Target, a protein adenylyltransferase (possibly a single domain of it): MGFRKYKYNQIHRTSAMNLEELLRSRRAEILAIAEKYGVRNVRIFGSVARGEADDESDVDLLVEPMPGFTLLKSSAMSRELERLLGRRVDVVSERGLRERIRDRVLKEAVPL

Starting binder, a helical minibinder of 81 residues: DDDEIKAMKELRELLKEARRQKKYSDIDKYHPILYDLYEYLSGKYDNPDDDDEDDYRELQREFKKLLFAYLDLIEDYEEEE

Predicted complex (target, then binder):
Amino acid sequence: MGFRKYKYNQIHRTSAMNLEELLRSRRAEILAIAEKYGVRNVRIFGSVARGEADDESDVDLLVEPMPGFTLLKSSAMSRELERLLGRRVDVVSERGLRERIRDRVLKEAVPL
Amino acid sequence: DDDEIKAMKELRELLKEARRQKKYSDIDKYHPILYDLYEYLSGKYDNPDDDDEDDYRELQREFKKLLFAYLDLIEDYEEEE
């Protein structure tokens, strides 16, 4: 096993855990942004929720909008979250879930 | 879908040019166009044919870039008010 294999495993393990740990470490900031844009009940779905995320994975967030939530507010929230997390972030309103994927997304979604 | 992607890229360049020229009256011009495009894209894949999922994701990525360009224009306007 030697030094090179040990260092490779440490780097690989850190990279594989960074997204889930990043989301947990930034939870308060993510929720503050969500409150700013008028959403609640923030949940994670997609590859992160399934434990399949890698370095190229998007962060998929499911939200419950409050009155006044618009397409532009959703986009602004997504952009602010991308600046915070250094990852692509898709913000999806529960009302905007496509019928084909709705049951799967609601079943897999987990609280932030 | 190439035609939709090309149209969105052209519209994004128009928004970038409006931003460079500080044509903030264009904000009201593009608002209904973007909502019409959002409605169109949302309805395009209500069909249960899953072969289109990769095309749908590509269209959504291009639309997101378009919305970011529009937000840039709005943010510049708000900063100069």
């Amino acid at each position: 096993m030697g030094f090179r294999k040990y260092k490779y495993n440490q780097i690989h393990r850190t990279s594989a855990m960074n997204l889930e740990e990043l989301l947990r470490s930034r939870r308060a900031e993510i929720l503050a942004i969500a409150e700013k844009y008028g959403v609640r009940n923030v949940r994670i779905f997609g590859s992160v929720a399934r434990g399949e995320a890698d370095d190229e994975s998007d962060v998929d967030l499911l939200v419950e909008p409050m009155p006044g939530f618009t397409l532009l507010k959703s986009s602004a929230m997504s952009r602010e979250l991308e600046r915070l997390l250094g990852r692509r972030v898709d913000v999806v309103s529960e009302r905007g879930l496509r019928e084909r994927i709705r049951d799967r997304v609601l079943k897999e979604a987990v609280p932030l | 879908d190439d035609d939709e992607i090309k149209a969105m890229k052209e519209l994004r360049e128009l928004l970038k040019e409006a931003r460079r020229q500080k044509k903030y009256s264009d904000i009201d011009k593009y608002h209904p166009i973007l909502y019409d495009l959002y409605e169109y894209l949302s309805g395009k894949y209500d069909n249960p044919d899953d072969d289109d999922e990769d095309d749908y994701r590509e269209l959504q990525r291009e639309f997101k870039k378009l919305l970011f360009a529009y937000l840039d224009l709005i943010e510049d306007y708000e900063e100069e008010e």

The site on the target combined a helical stretch (Leu71, Leu72, Ser75, Ala76, Ser78, Arg79 and Glu82, preceded by Thr70), strand residues Val89 and Asp90, and the segment from Leu97 to Arg100. It offered both nonpolar surface and charged side chains. All structures and binding outcomes here came from computational prediction, and none was measured.

Design 1, F63L+L67T, had weaker predicted binding than the starting binder, which was the first reference (the best design so far, on which each new one was built). Both edits reduced nonpolar bulk on binder helix 3, but neither binder could be placed reliably on the target, so no contact explained the loss.

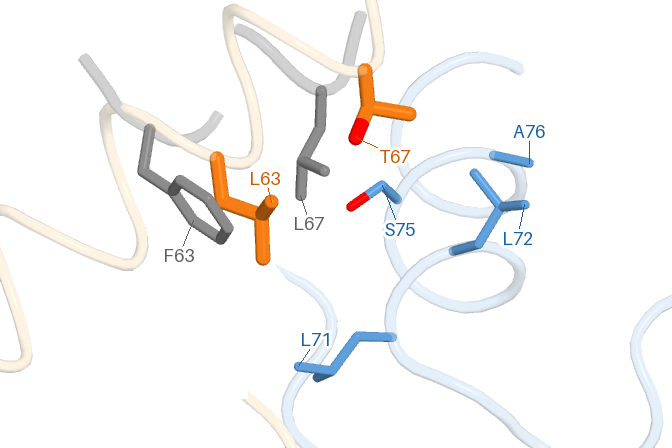
F63L+L67T near target Leu71, Leu72, Ser75 and Ala76, with old side chains in gray, new ones in orange and target residues in blue. Here and below, any dashes link polar atoms that lie close in one sampled model; the discussion ignores those that don't recur across predictions.

Design 2, E53Q+F68L, was predicted to impair binding. It removed a charge and an aromatic ring from helix 3, and the binding mode remained uncertain.

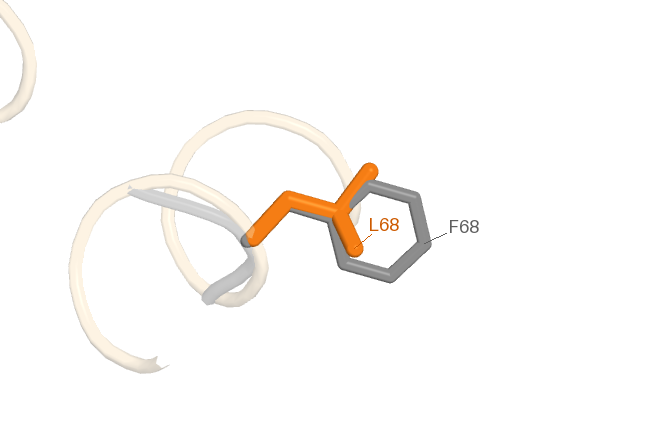
F68L, with the old binder laid onto the new pose and no target residue close enough to draw.

Design 3, N47L+E53L, gave a predicted loss. Leucines replaced polar residues in a binder loop and helix 3, again without a trustworthy pose to interpret.

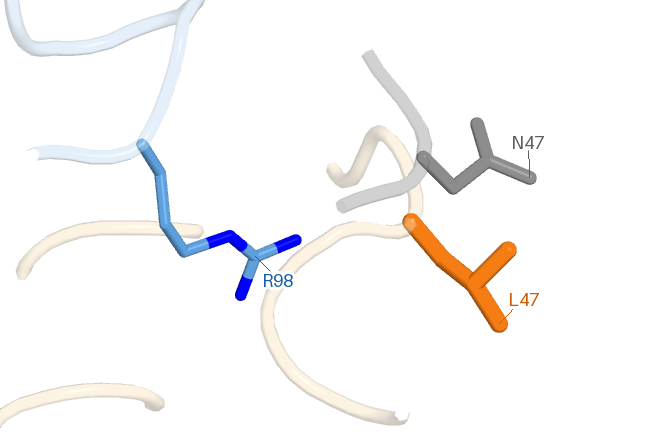
N47L near target Arg98, with the old binder laid onto the new pose.

Design 4, D46Q+P48A, was predicted to improve binding and became the reference. The binder now took a defined position. Its Gln46 hydrogen-bonded to the backbone of target Leu97 and paired backbone to backbone with target Glu99, while the backbone of its Ala48 hydrogen-bonded to target Arg98 and Arg100. Removing proline may have freed the loop to fit this segment, but neither edit was tried alone.

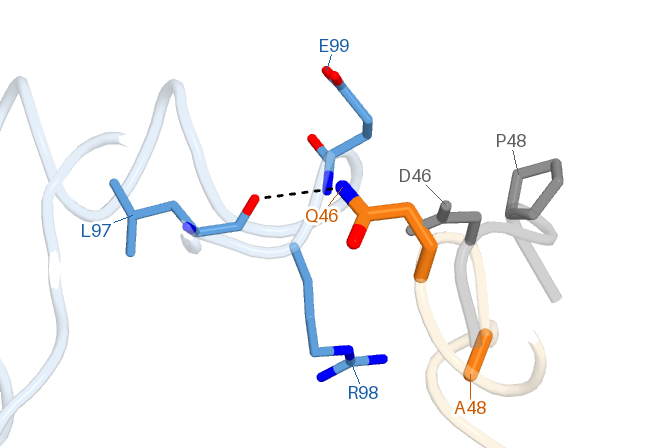
D46Q+P48A near target Leu97, Arg98 and Glu99, with the old binder laid onto the new pose.

In design 5, Y35W+E53Q, the modelled interaction got much weaker. Binder Tyr35 had rested against target Leu71, and binder Glu53 had formed a salt bridge with target Arg98. The variant had no reliable pose, perhaps owing to the bulkier ring, the missing charge or both.

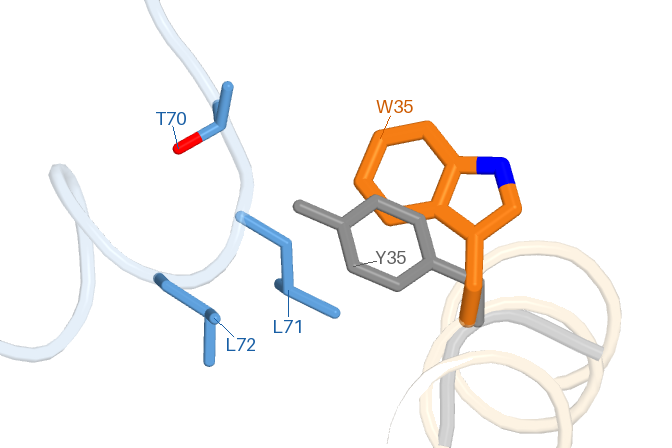
Y35W near target Thr70, Leu71 and Leu72, with the variant laid onto the earlier pose.

Design 6, A48G+L71I, brought a large predicted loss. In the reference, binder Ala48 made its backbone hydrogen bonds and binder Leu71 lay against target Ser75, Ala76 and Arg79; afterwards the placement was uncertain. Glycine loosens a loop and isoleucine suits a helix less well than leucine, so either could have contributed.

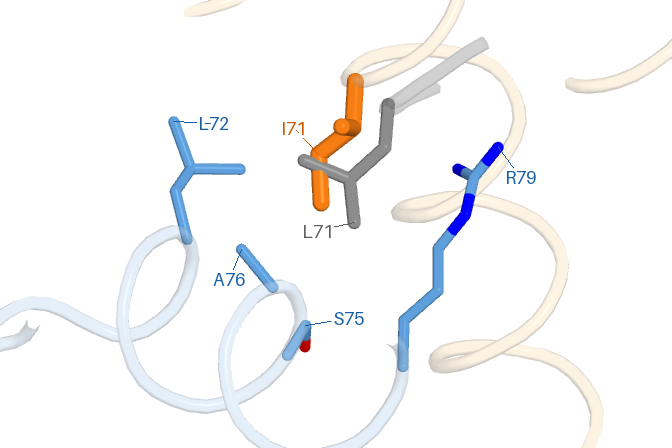
Binder edit L71I beside target Leu72, Ser75, Ala76 and Arg79.

Design 7, Y38I+E53L, was predicted to be very damaging. It removed the ring of binder Tyr38 from target Leu71, along with the acid that paired with target Arg98. With both regions altered, no dependable pose remained.

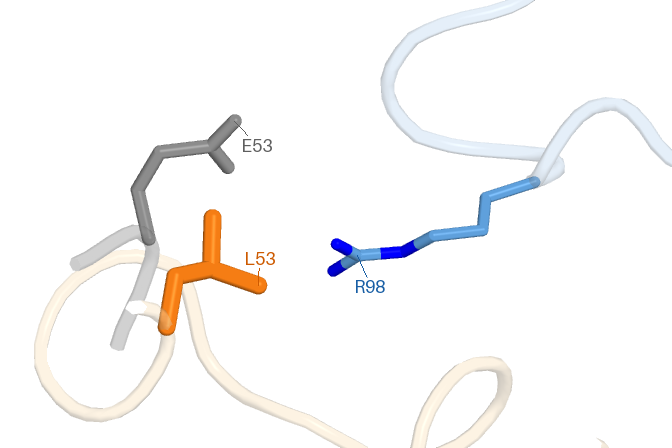
E53L beside target Arg98.

With design 8, Q46K+Y56L, predicted binding was far weaker. Binder Gln46 had held the target backbone and binder Tyr56 had leaned on target Arg98, but the variant could not be placed with confidence. Adding positive charge near that arginine while removing its aromatic partner was plausibly a poor match.

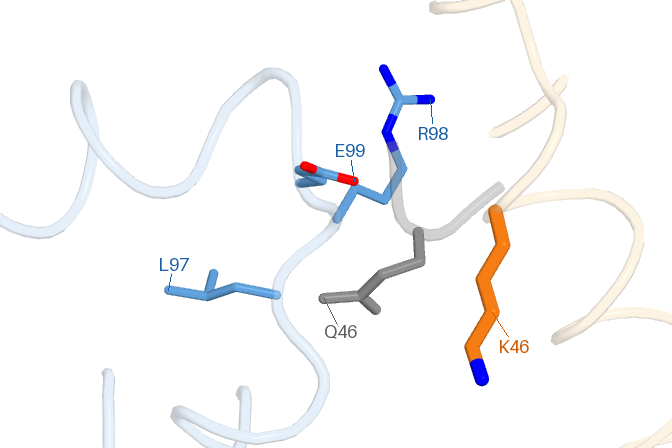
Q46K beside target Leu97, Arg98 and Glu99.

Design 9, H31K+F68Y, produced a large predicted gain and became the reference. Binder Tyr68 kept the phenylalanine's backbone hydrogen bond to target Arg79 and its packing against Arg79 and Glu82. It added hydrogen bonds to Glu82 and the Arg79 backbone, as a hydroxyl at the ring's tip allows. Binder Lys31, like the histidine, only grazed target Leu72. The new bonds were the visible change, but the gain could not be assigned to them alone.

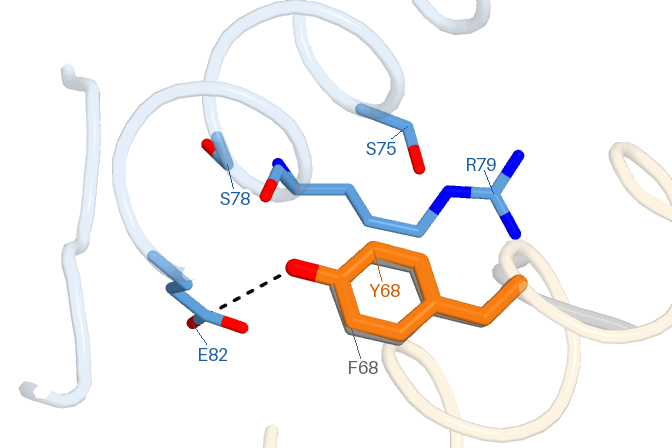
F68Y among target Ser75, Ser78, Arg79 and Glu82.

Design 10, E53M+L71I, was predicted to impair binding severely. Binder Glu53 had bridged to target Arg98 and Arg100, whereas neutral methionine scarcely reached Arg98. Binder Ile71 kept the leucine's partners, so the lost charge pairing seemed the likelier cause.

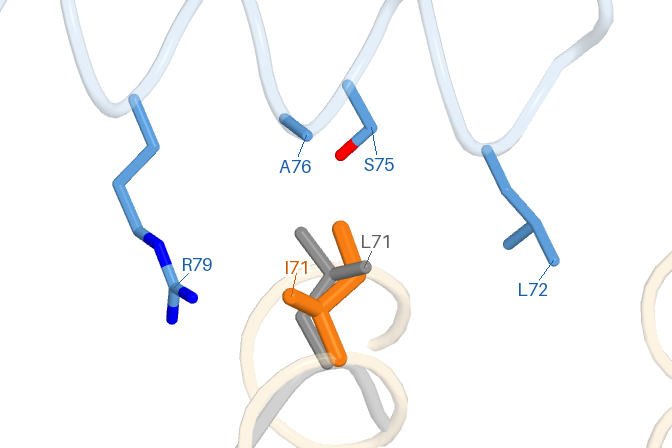
Binder edit L71I with target Leu72, Ser75, Ala76 and Arg79.

Design 11, Y38H+Y68F, was predicted to be tolerated, with binding about unchanged, and the reference stayed. Binder His38 still lay against target Leu71. Binder Phe68 kept the ring packing and backbone hydrogen bond but lost the hydroxyl's bonds to target Arg79 and Glu82. Those bonds therefore appeared dispensable, unless His38 compensated for them.

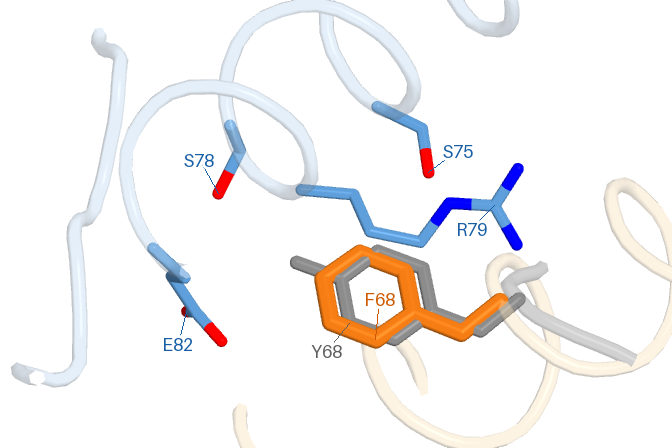
Y68F among target Ser75, Ser78, Arg79 and Glu82.

In design 12, Y56L+Y68F, the modelled interaction got weaker. Binder Phe68 behaved as before, while Leu56 failed to keep the tyrosine's contact with target Arg98. Comparison with design 11 pointed toward position 56, where a flat ring may suit the arginine better than a shorter aliphatic group.

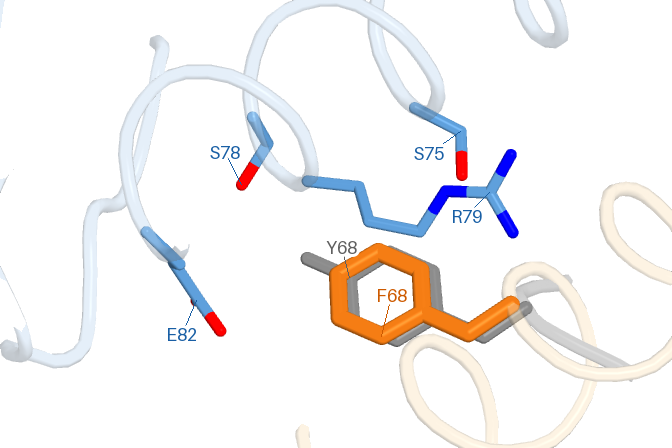
Y68F with target Ser75, Ser78, Arg79 and Glu82.

Design 13, Y45F+Y68H, showed a large predicted loss. Binder His68 stayed on target Arg79 but lost all contact with Glu82 and the hydrogen bond to the Arg79 backbone. Binder position 45 only brushed target Arg98 with either ring, although neighbouring Gln46 stopped packing against that arginine. Histidine may have been too small to span Arg79 and Glu82 as tyrosine and phenylalanine did.

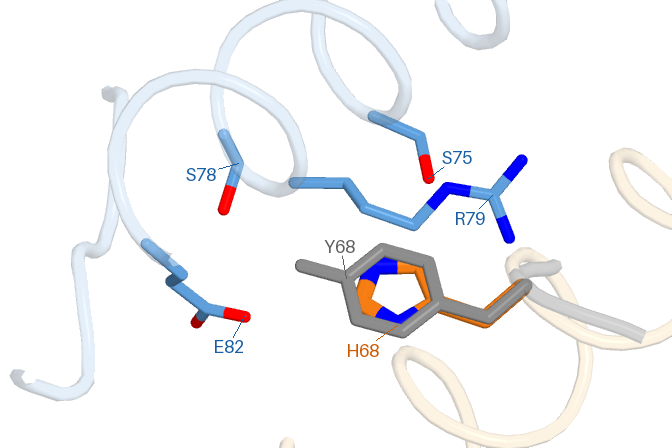
Y68H among target Ser75, Ser78, Arg79 and Glu82.

Design 14, L34Y+D49E, had much weaker predicted binding. Binder Leu34 and Asp49 had made only marginal contact with target Leu71 and Arg100, respectively, yet enlarging both left the pose uncertain. Such slight contacts did not explain the size of the loss.

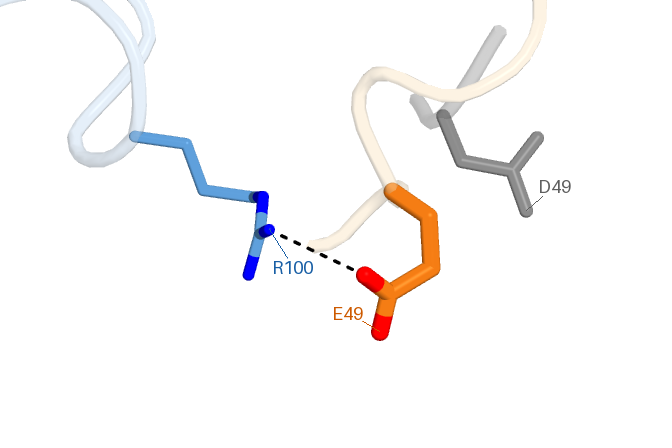
D49E beside target Arg100.

Design 15, D3K+E81Q, was predicted to be advantageous and became the reference. Neither binder position contacted the target consistently before or after, and binder Gln46 lost its packing against target Arg98, so contacts did not account for the gain. Both edits made the binder less negative, which may have acted indirectly.

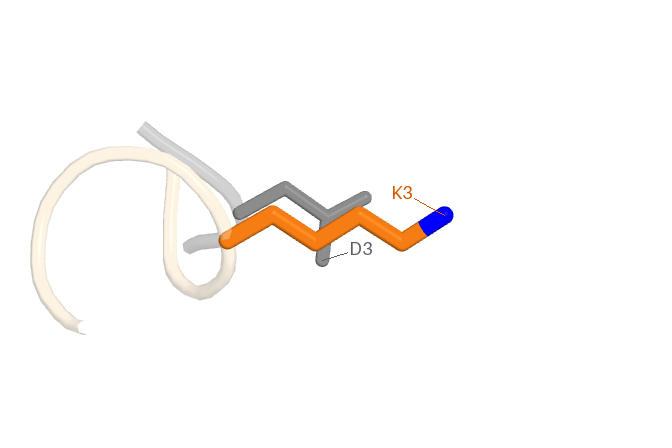
D3K, with no target residue close enough to draw.

Design 16, L34F+Y68N, was predicted to be highly damaging. It enlarged binder Leu34, at the fringe of target Leu71, and removed the ring that covered target Arg79 and Glu82. No reliable pose survived. This fitted a need for a large ring at binder position 68, though an aromatic at 34 had also accompanied the loss in design 14.

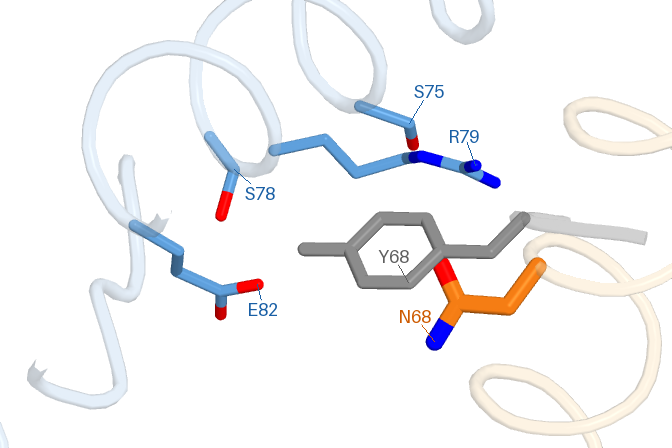
Y68N among target Ser75, Ser78, Arg79 and Glu82.

For design 17, K31Y+L67V, predicted binding was far weaker. Binder Tyr31 settled against target Leu72, which the lysine had only grazed, and the backbone of binder Ala48 gained a hydrogen bond to target Arg98. However, binder Val67 kept target Ser75 while losing target Leu71, and binder Tyr35 came away from both target leucines. The new contacts apparently did not make up for that nonpolar packing.

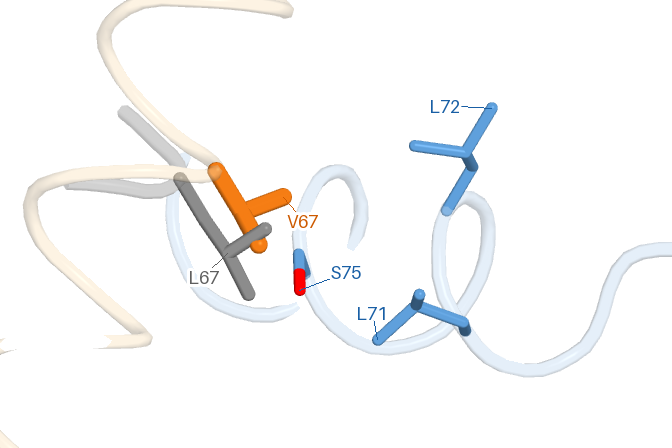
L67V beside target Leu71, Leu72 and Ser75.

Design 18, A48R+L67N, gave a large predicted loss. Binder Arg48 made a backbone hydrogen bond to target Arg98, where the alanine had been only in light contact. Binder Asn67 met target Leu72 and hydrogen-bonded to Ser75, binder Tyr68 gained contact with that serine, and binder Glu75 paired with target Arg83. Yet binder positions 67 and 35 both lost target Leu71, as in design 17, suggesting that covering this leucine mattered more than extra polar bonds.

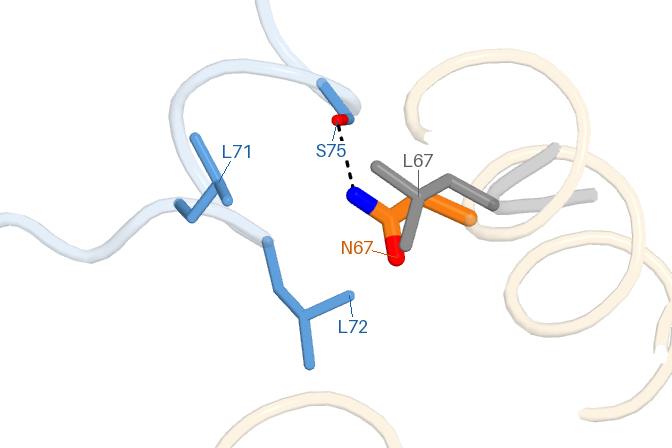
L67N beside target Leu71, Leu72 and Ser75.

The best design overall was design 15, which carried D3K+H31K+D46Q+P48A+F68Y+E81Q. Its predicted binding was far stronger than that of the starting binder, and its interface was modelled with confidence.

Final binder: DDKEIKAMKELRELLKEARRQKKYSDIDKYKPILYDLYEYLSGKYQNADDDDEDDYRELQREFKKLLYAYLDLIEDYEEEQ

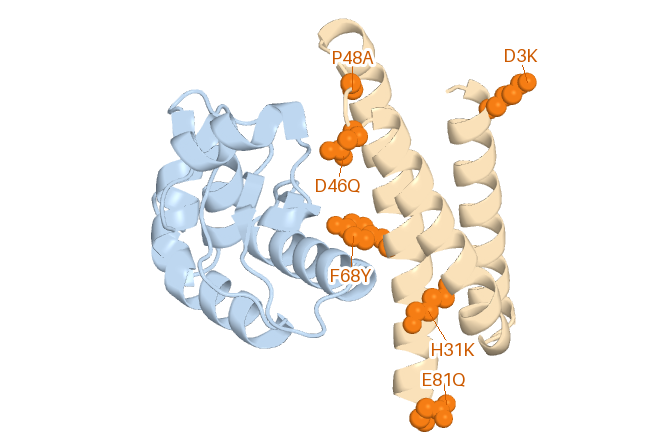
The final complex, with the target in pale blue, the binder in pale orange and side chains that differ from the start as orange spheres.

Taken together, the predictions favored nonpolar cover for target Leu71 and Leu72, supplied by binder Tyr35, Tyr38, Phe63, Leu67 and Tyr70, with binder Leu71 continuing over target Ser75, Ala76 and Arg79. They favored a six-membered ring at binder position 68 across target Arg79 and Glu82: tyrosine, or phenylalanine when paired with His38. Complementary charges surrounded this core. Binder Asp50 paired with target Arg100, binder Glu53 with target Arg98, and binder Asp72 and Glu75 with target Arg79, while binder Lys64 reached target Glu82, Asp90 and the Val89 backbone. Of these charged positions, only 53 was varied. Near target Arg98, the predictions also favored binder Tyr56 and a loop carrying Gln46 and Ala48.

The binder changes to avoid, judging by the predicted losses, were neutralizing Glu53, replacing Leu67 with a smaller or polar residue, shrinking or removing the rings at 56 and 68, enlarging positions 34 or 35, and putting isoleucine at 71. Because edits always came in pairs, each single-position preference remained an inference.